The target is a transposase, an enzyme that moves segments of DNA, and the sequence used here may represent just one domain of it. The site of interest combines strands, loops and a helical stretch. The binder is a nanobody (VHH) of 126 residues.

Target sequence: MLFKYQAPAGYKATSIEIGGQTFEVSNGLITTDIDIIHMLKPLGFERFIEQSETKKPTTKAIAE

Starting nanobody: QVQLVETGGGLVQPGGSLRLSCTASGFTVSNSNMNWVRQAPGKGLEWLSGILAYGGIKYYADSVKGRFTISRDNAKNTLYLQMNSLQPDDTAVYFCAKNGIDTMVPVNFLENIAYWGQGTQVTVSS

Folding the sequences together gives this model.
């Protein structure tokens, strides 16, 4: 299972190292097989939802 | 008083390596967002890399990822930049830099910097 995370606008870094693991930011997205939203949300990333954006509103936004 | 002192610059041949050091005083390096920035002759400031106080998360600009590595030694209160595969375009004054306010959202990296070292010259030339 792959998770995708959207970087905030204006993000200049293209490589991030968290806990010894390196994540590439490509076209504003990190793609990984590890669910790391709790590490990324404080950094301004949001969970990226592919191709289902036309469905009815969802309340699954990550609470802080 | 916040002070940052860079060392380790010098003349190196293309393909070579250098390690820059930044000794901090007046604050604890591991409690601050720290950065490396460079300025090539006649150019503006270019943000290269950062390390956050939060989780020690490391960031790299596209121009240096895979070649440069940021790290810190908390016992020595020192920030490092390991630079490998250096090319003439890497010729610049390299600055150690500390954020004034440690935001966790790393946008507008240069605008968050409040304290600068004096810089150390790196020259990559045959």
């Amino acid at each position: 299972m792959l998770f995708k995370y959207q970087a905030p606008a204006g993000y200049k870094a293209t490589s991030i190292e968290i806990g010894g693991q390196t994540f590439e930011v490509s076209n504003g997205l990190i793609t990984t097989d590890i669910d790391i939203i709790h590490m990324l949300k404080p950094l301004g990333f949001e969970r990226f939802i592919e191709q289902s954006e036309t469905k009815k509103p969802t309340t699954k936004a990550i609470a802080e | 008083q916040v002070q940052l002192v860079e060392t380790g610059g010098g003349l190196v041949q293309p393909g070579g390596s250098l390690r820059l050091s930044c000794t901090a005083s007046g604050f604890t390096v591991s409690n601050s967002n720290m950065n490396w920035v460079r300025q090539a002759p006649g150019k503006g400031l270019e943000w290269l890399s950062g390390i956050l106080a939060y989780g020690g998360i490391k960031y790299y600009a596209d121009s240096v990822k895979g070649r440069f590595t940021i790290s810190r030694d908390n016992a020595k209160n020192t920030l490092y930049l390991q630079m490998n595969s250096l090319q003439p375009d890497d010729t610049a004054v390299y600055f150690c830099a500390k954020n004034g306010i440690d935001t966790m959202v790393p946008v507008n990296f240069l605008e968050n910097i409040a304290y600068w070292g004096q810089g150390t010259q790196v020259t990559v030339s045959s």

Residues are numbered sequentially along each chain, not by an antibody scheme. On the target, the strands supply Thr14 through Ile18 and Glu24, the helical stretch supplies His38, Met39, Pro42 and Leu43, and the loops supply Pro8 through Ala13 and Gly44. All structures and outcomes here are computed rather than measured.

Each design is made from, and compared with, the best one so far, called the reference. The first reference is the starting nanobody, which cannot be placed on the target with confidence.

The first design, V107S, exchanges a branched hydrophobic side chain in the binder's CDR3 loop for a small polar one. What Val107 touches in the reference is uncertain. In the V107S variant, predicted recognition of the target is about equal to that of the reference. The binder still lacks a reliable placement, so contacts cannot explain the result, and the edit is dropped.

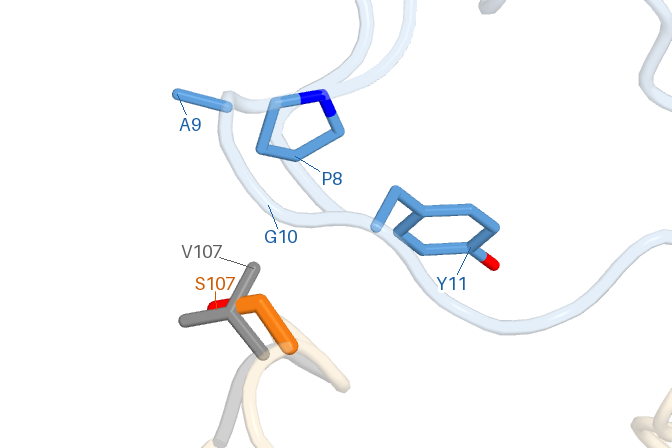
The V107S edit, with the old side chain in gray, the new one in orange and target residues Pro8, Ala9, Gly10 and Tyr11 in blue. Here and below, any dashes link polar atoms that lie close in one sampled model; the text counts only contacts that most of the models share.

V107S/F109Y repeats that edit and adds a hydroxyl to the ring of Phe109, another CDR3 residue without assigned partners. The computed binding outcome, with the reference as the point of comparison, is a wash. Neither new hydroxyl can be matched to a target group, and the reference stays.

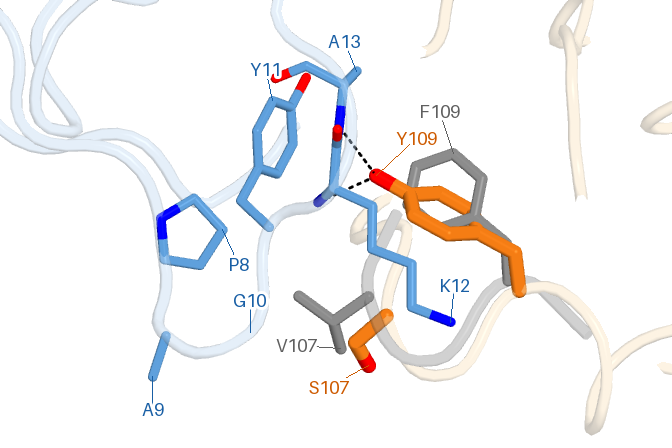
V107S/F109Y is shown with target residues Pro8 through Ala13.

K58G removes a long, positively charged side chain from CDR2, where the contacts of Lys58 are undetermined. If K58G is tested, it is expected to come out behind the reference. No dependable model shows why, although glycine may make the backbone too flexible. Lysine is retained.

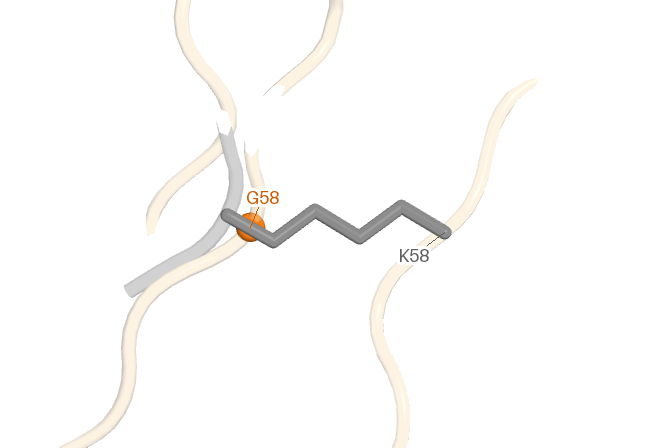
K58G is shown with the old binder laid onto the new pose and no target residue near enough to draw.

M104I/F109Y pairs the tyrosine edit with a branched isoleucine in place of the flexible Met104 of CDR3. Neither original residue has established contacts. According to the prediction, this variant binds the target much as the reference does. Here contacts can be assigned: Ile104 lies against target Pro42 and Leu43, while Tyr109 rests on target Lys12 and hydrogen-bonds to the backbone of Lys12 and Ala13. Chemically sensible contacts need not raise a design's rank, and neither edit is kept.

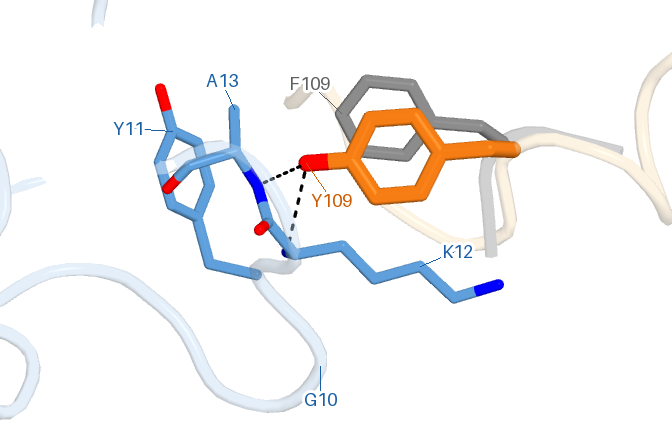
F109Y is shown with target Gly10, Tyr11, Lys12 and Ala13.

Y54I/V107I puts isoleucine in place of both Tyr54 in CDR2 and Val107 in CDR3, whose target neighbors are unresolved. Modelled recognition in this variant is roughly unchanged. One position loses an aromatic ring and the other gains a carbon, but the orientation of the binder remains doubtful, and the reference stands.

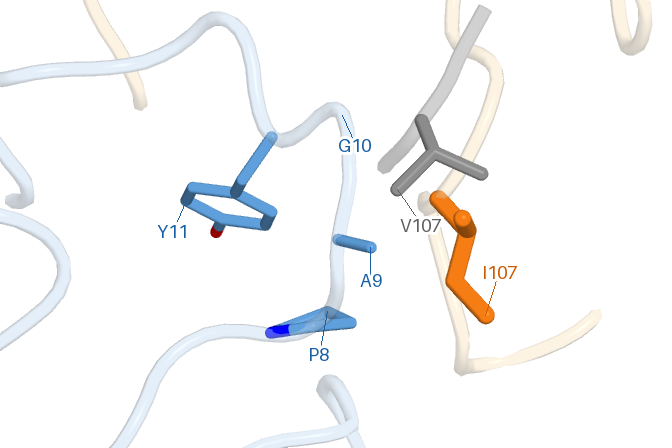
V107I is shown with target Pro8 through Tyr11.

Y54I/M104P combines isoleucine at binder position 54 with a proline that restricts the CDR3 backbone. The partners of Tyr54 and Met104 are again unknown. Against the reference, the predicted outcome is neither a gain nor a loss. There is no trustworthy interface to interpret, and both edits are set aside.

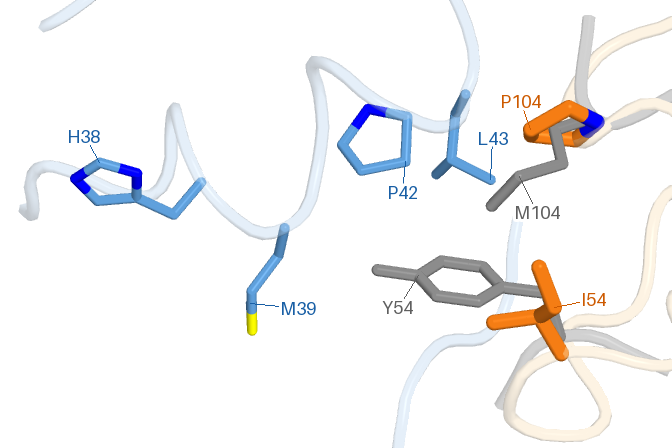
Y54I/M104P is shown with target His38, Met39, Pro42 and Leu43.

Y54I/I57L alters two CDR2 residues with undefined contacts, the second by moving the branch point of its side chain. If tested, this design is predicted to fall behind the reference, and it is not kept. Its placement is also uncertain. Because the other designs containing Y54I hold level, suspicion falls on I57L or the combination, but no variant isolates the leucine.

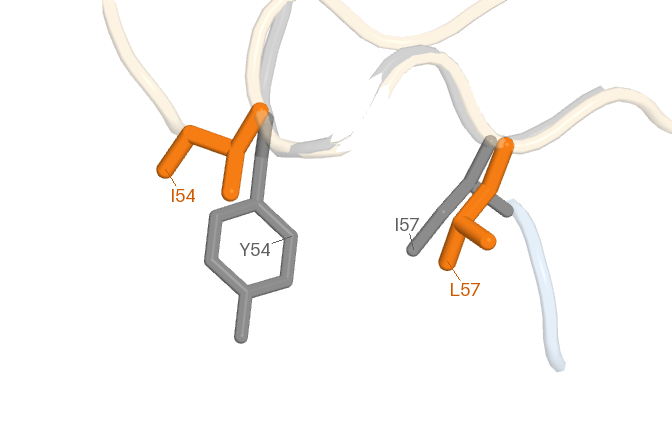
Y54I/I57L is shown with the old binder superposed on the new pose and no target residue within drawing range.

S30G/M104P joins the CDR3 proline to a glycine in CDR1. Neither Ser30 nor Met104 can be located relative to the target. According to the prediction, the variant binds about as well as the reference. Loosening one loop while constraining another yields no settled pose, and the reference is unchanged.

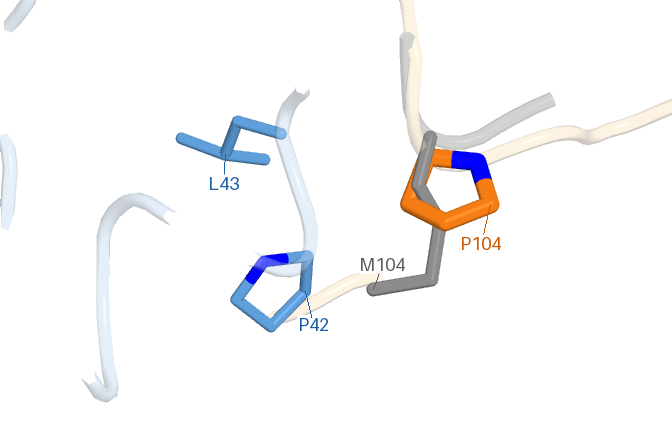
M104P is shown with target Pro42 and Leu43.

K58F/V105Y brings aromatic rings into CDR2 and CDR3, replacing a lysine and a valine with no identified partners. Computed recognition of the target is on a par with that of the reference. The rings offer more surface for burial, but nothing reliable shows them using it. Neither is carried forward.

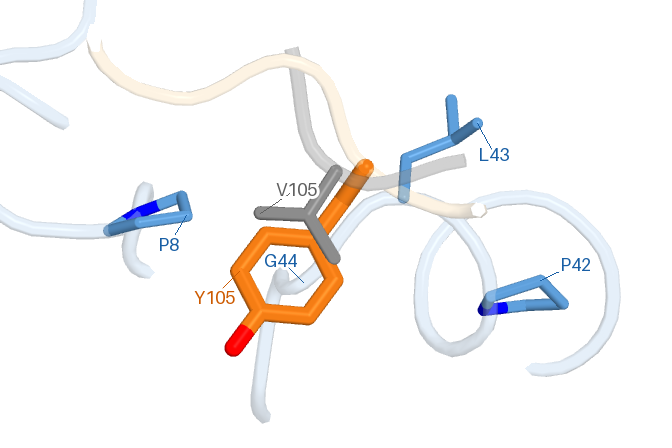
V105Y is shown with target Pro8, Pro42, Leu43 and Gly44.

Y54M/K58H gives CDR2 a flexible methionine and a compact histidine in place of Tyr54 and Lys58, whose contacts remain open. The expected binding outcome, relative to the reference, is a wash. The new residues cannot be placed on the target either, and the reference is retained.

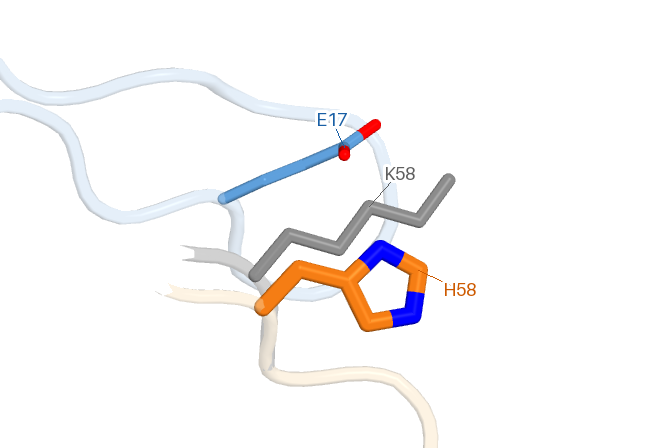
K58H is shown with target Glu17.

V105Y/F109Y installs two tyrosines in CDR3, where Val105 and Phe109 have no dependable contacts. In a test, this design is predicted to finish about level with the reference. The model is too uncertain to say what either tyrosine does, and both are dropped.

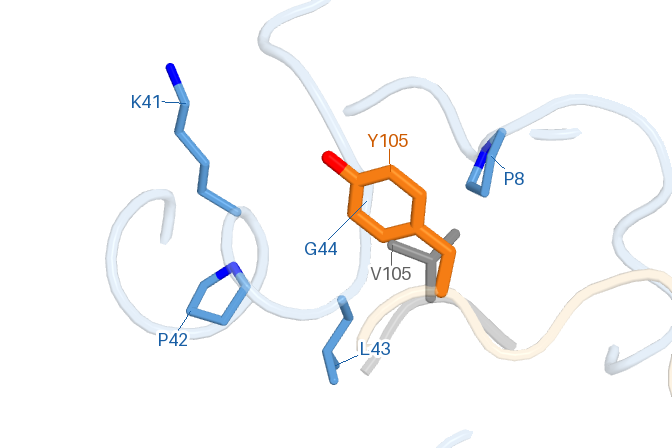
V105Y is shown with target Pro8 and Lys41 through Gly44.

Y59L replaces a CDR2 tyrosine, likewise without assigned partners, with a smaller aliphatic side chain. According to the prediction, the Y59L variant binds the target far better than the reference. The binder now takes a defined position, with Leu59 against Ile16 on a target strand. Since the edit is made alone, the credit belongs to it. Leucine probably fits a hydrophobic surface that cannot accommodate the longer tyrosine and its hydroxyl, allowing neighboring binder residues to settle onto the target. This design becomes the reference.

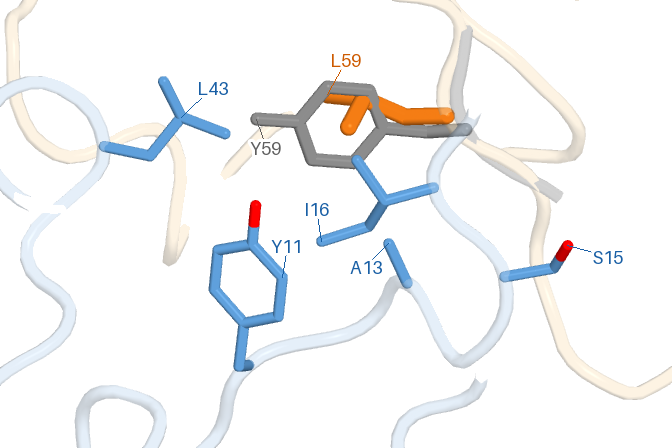
Y59L is shown with target Tyr11, Ala13, Ser15, Ile16 and Leu43.

Y54W/G55R enlarges two adjacent CDR2 residues. In the reference, Tyr54 lies against Met39 and Pro42 of the target helix, while Gly55 makes no consistent contact. In this variant, predicted recognition is improved over the reference. Trp54 keeps the same partners, and Arg55 adds contact with target Met39. The broader indole may cover the helix more fully, and the hydrocarbon portion of arginine may extend that cover, though their contributions cannot be separated. Both edits join Leu59 in the new reference.

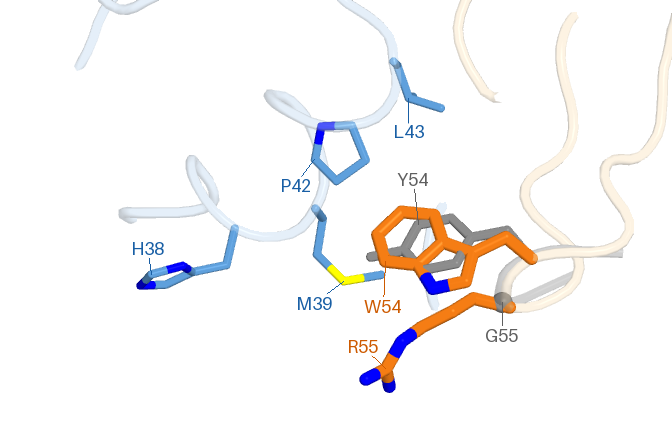
Y54W/G55R is shown with target His38, Met39, Pro42 and Leu43.

K58N/V105M shortens a CDR2 side chain and lengthens one in CDR3. Binder Lys58 lies along target Glu17, their backbones joined by a hydrogen bond, and binder Val105 rests on target Leu43. The predicted binding outcome, compared with the reference, is a large loss.

Asn58 preserves the backbone bond and makes a further hydrogen bond to Glu17, but Met105 finds no stable partner. The interface also rearranges. Binder Trp54 leaves target Met39 and Pro42, and binder Leu59 loses a contact with target Ala13. Meanwhile, binder Leu52 and Leu59 meet target Leu43, and binder Gly56 forms a backbone hydrogen bond with target Gly19. These additions apparently fail to repay the lost packing of Trp54 and Val105 on the helix. Either edit could be responsible, and both are discarded.

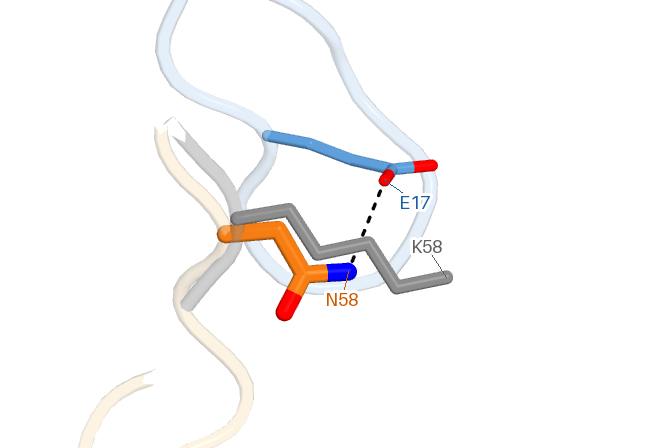
K58N is shown with target Glu17.

K58R/P106E changes the same lysine, beside target Glu17, to arginine, and puts glutamate in place of CDR3 Pro106, which sits against target Tyr11. If tested, this design is expected to come out ahead of the reference.

Arg58 keeps the backbone bond and packing with Glu17 and adds a salt bridge to it. Glu106 only grazes Tyr11, but neighboring binder Val107 now contacts that residue and forms a backbone hydrogen bond with target Lys12. Binder Trp54 also reaches target Leu43, while binder Leu59 gives up target Ala13. Arginine's guanidinium group is well suited to pairing with a carboxylate, and removing proline may let CDR3 lie more closely along the target loop. Either effect could underlie the gain, and the pair enters the reference together.

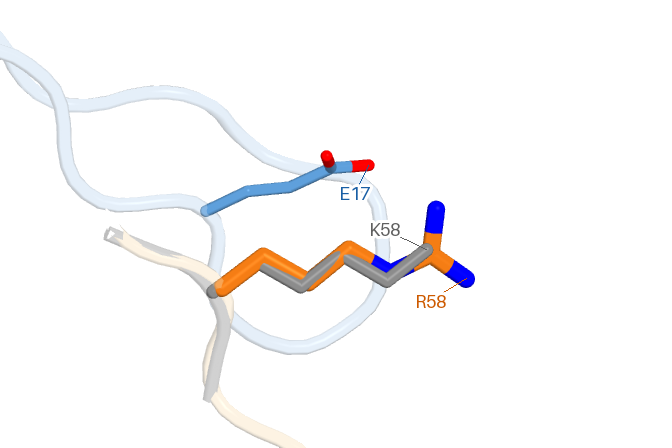
K58R is shown with target Glu17.

W54Q/M104L alters two residues facing the target helix: Trp54 spans its Met39, Pro42 and Leu43, and Met104 touches its Pro42. According to the prediction, this variant binds worse than the reference. Gln54 has no lasting contact, whereas Leu104 meets both Pro42 and Leu43. The likeliest reading is that polar glutamine cannot replace the indole on this nonpolar patch and that leucine does not make up the difference, although the edits are not tried separately. The reference stays.

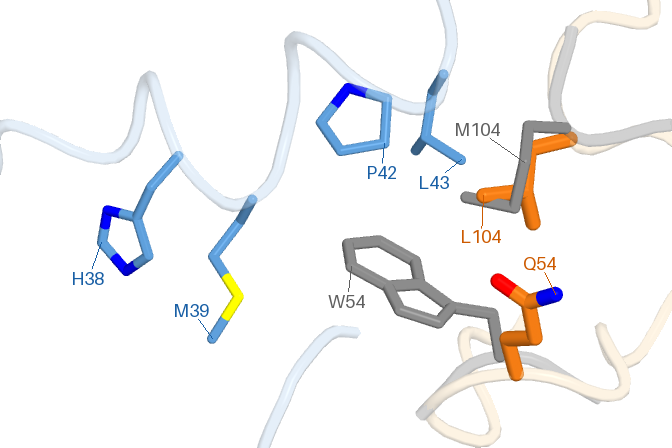
W54Q/M104L is shown with target His38, Met39, Pro42 and Leu43.

V107M puts a longer, unbranched side chain in CDR3. Val107 nestles against target Pro8 and Tyr11 and shares a backbone hydrogen bond with target Lys12. In the V107M variant, modelled recognition is poorer than in the reference. Met107 keeps Pro8 and the backbone bond but loses Tyr11, suggesting that compact valine fits this loop more closely. Serine and isoleucine make little difference here in the earlier designs, but those have no defined interface to disturb. Valine is retained.

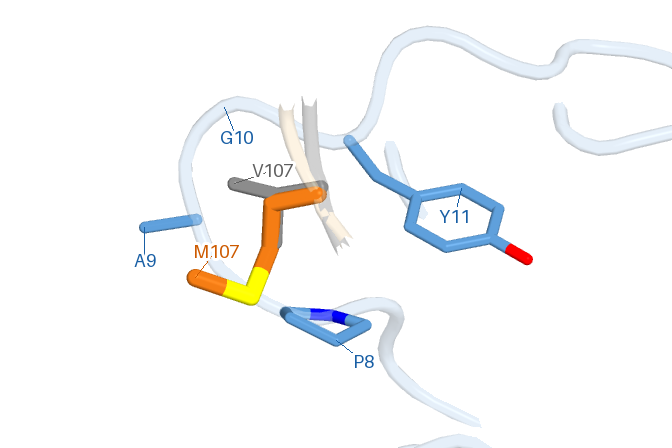
V107M is shown with target Pro8, Ala9, Gly10 and Tyr11.

The best design overall is therefore Y54W/G55R/K58R/Y59L/P106E. It ranks far above the starting nanobody, and its interface is predicted with confidence.

Final sequence: QVQLVETGGGLVQPGGSLRLSCTASGFTVSNSNMNWVRQAPGKGLEWLSGILAWRGIRLYADSVKGRFTISRDNAKNTLYLQMNSLQPDDTAVYFCAKNGIDTMVEVNFLENIAYWGQGTQVTVSS

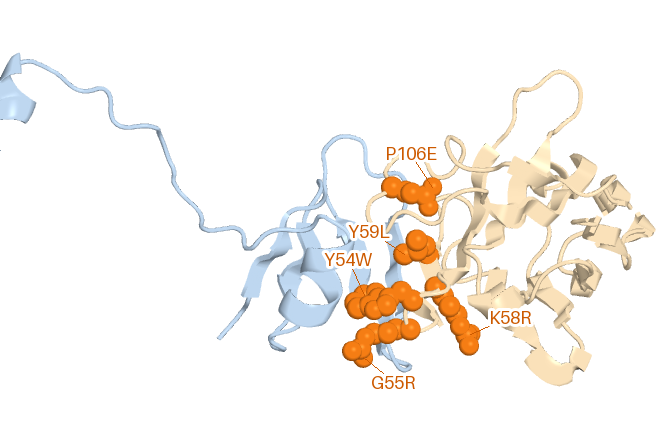
The whole final complex is shown with the target in pale blue, the binder in pale orange and the side chains that differ from the start as orange spheres.

The predictions favor a binder that engages the target's strand, helix and loop together. At the strand, the clearest preference is for leucine over tyrosine at binder position 59, against target Ile16. On either side, binder Arg58 pairs its backbone with target Glu17, and binder Tyr60 does so with target Thr14 and Ser15. Positive side chains appear to suit the acidic residues here, with salt bridges from Arg58 to target Glu17 and from framework Lys65 to target Glu24. The framework also contributes Asp62, hydrogen-bonded to target Thr14, and Trp47, against target Ala13, though no edit tests these contacts.

At the helix, the models favor broad nonpolar cover of target Met39, Pro42 and Leu43. This comes from a large aromatic at binder position 54, supported by the long side chain of Arg55 and by Ile57, Met104 and Val105. At the loop, they favor compact Val107 against target Pro8 and Tyr11, its backbone bonded to target Lys12, and the ring of binder Phe109 over target Tyr11 through Ala13. Binder position 106 need not be proline, at least alongside Arg58.

The predictions argue against tyrosine at binder position 59, glycine at 58 and methionine at 107, and against the pairs Y54I/I57L, W54Q/M104L and especially K58N/V105M. On this target, they favor adding new contacts only where the existing hydrophobic packing on the helix and loop is largely preserved.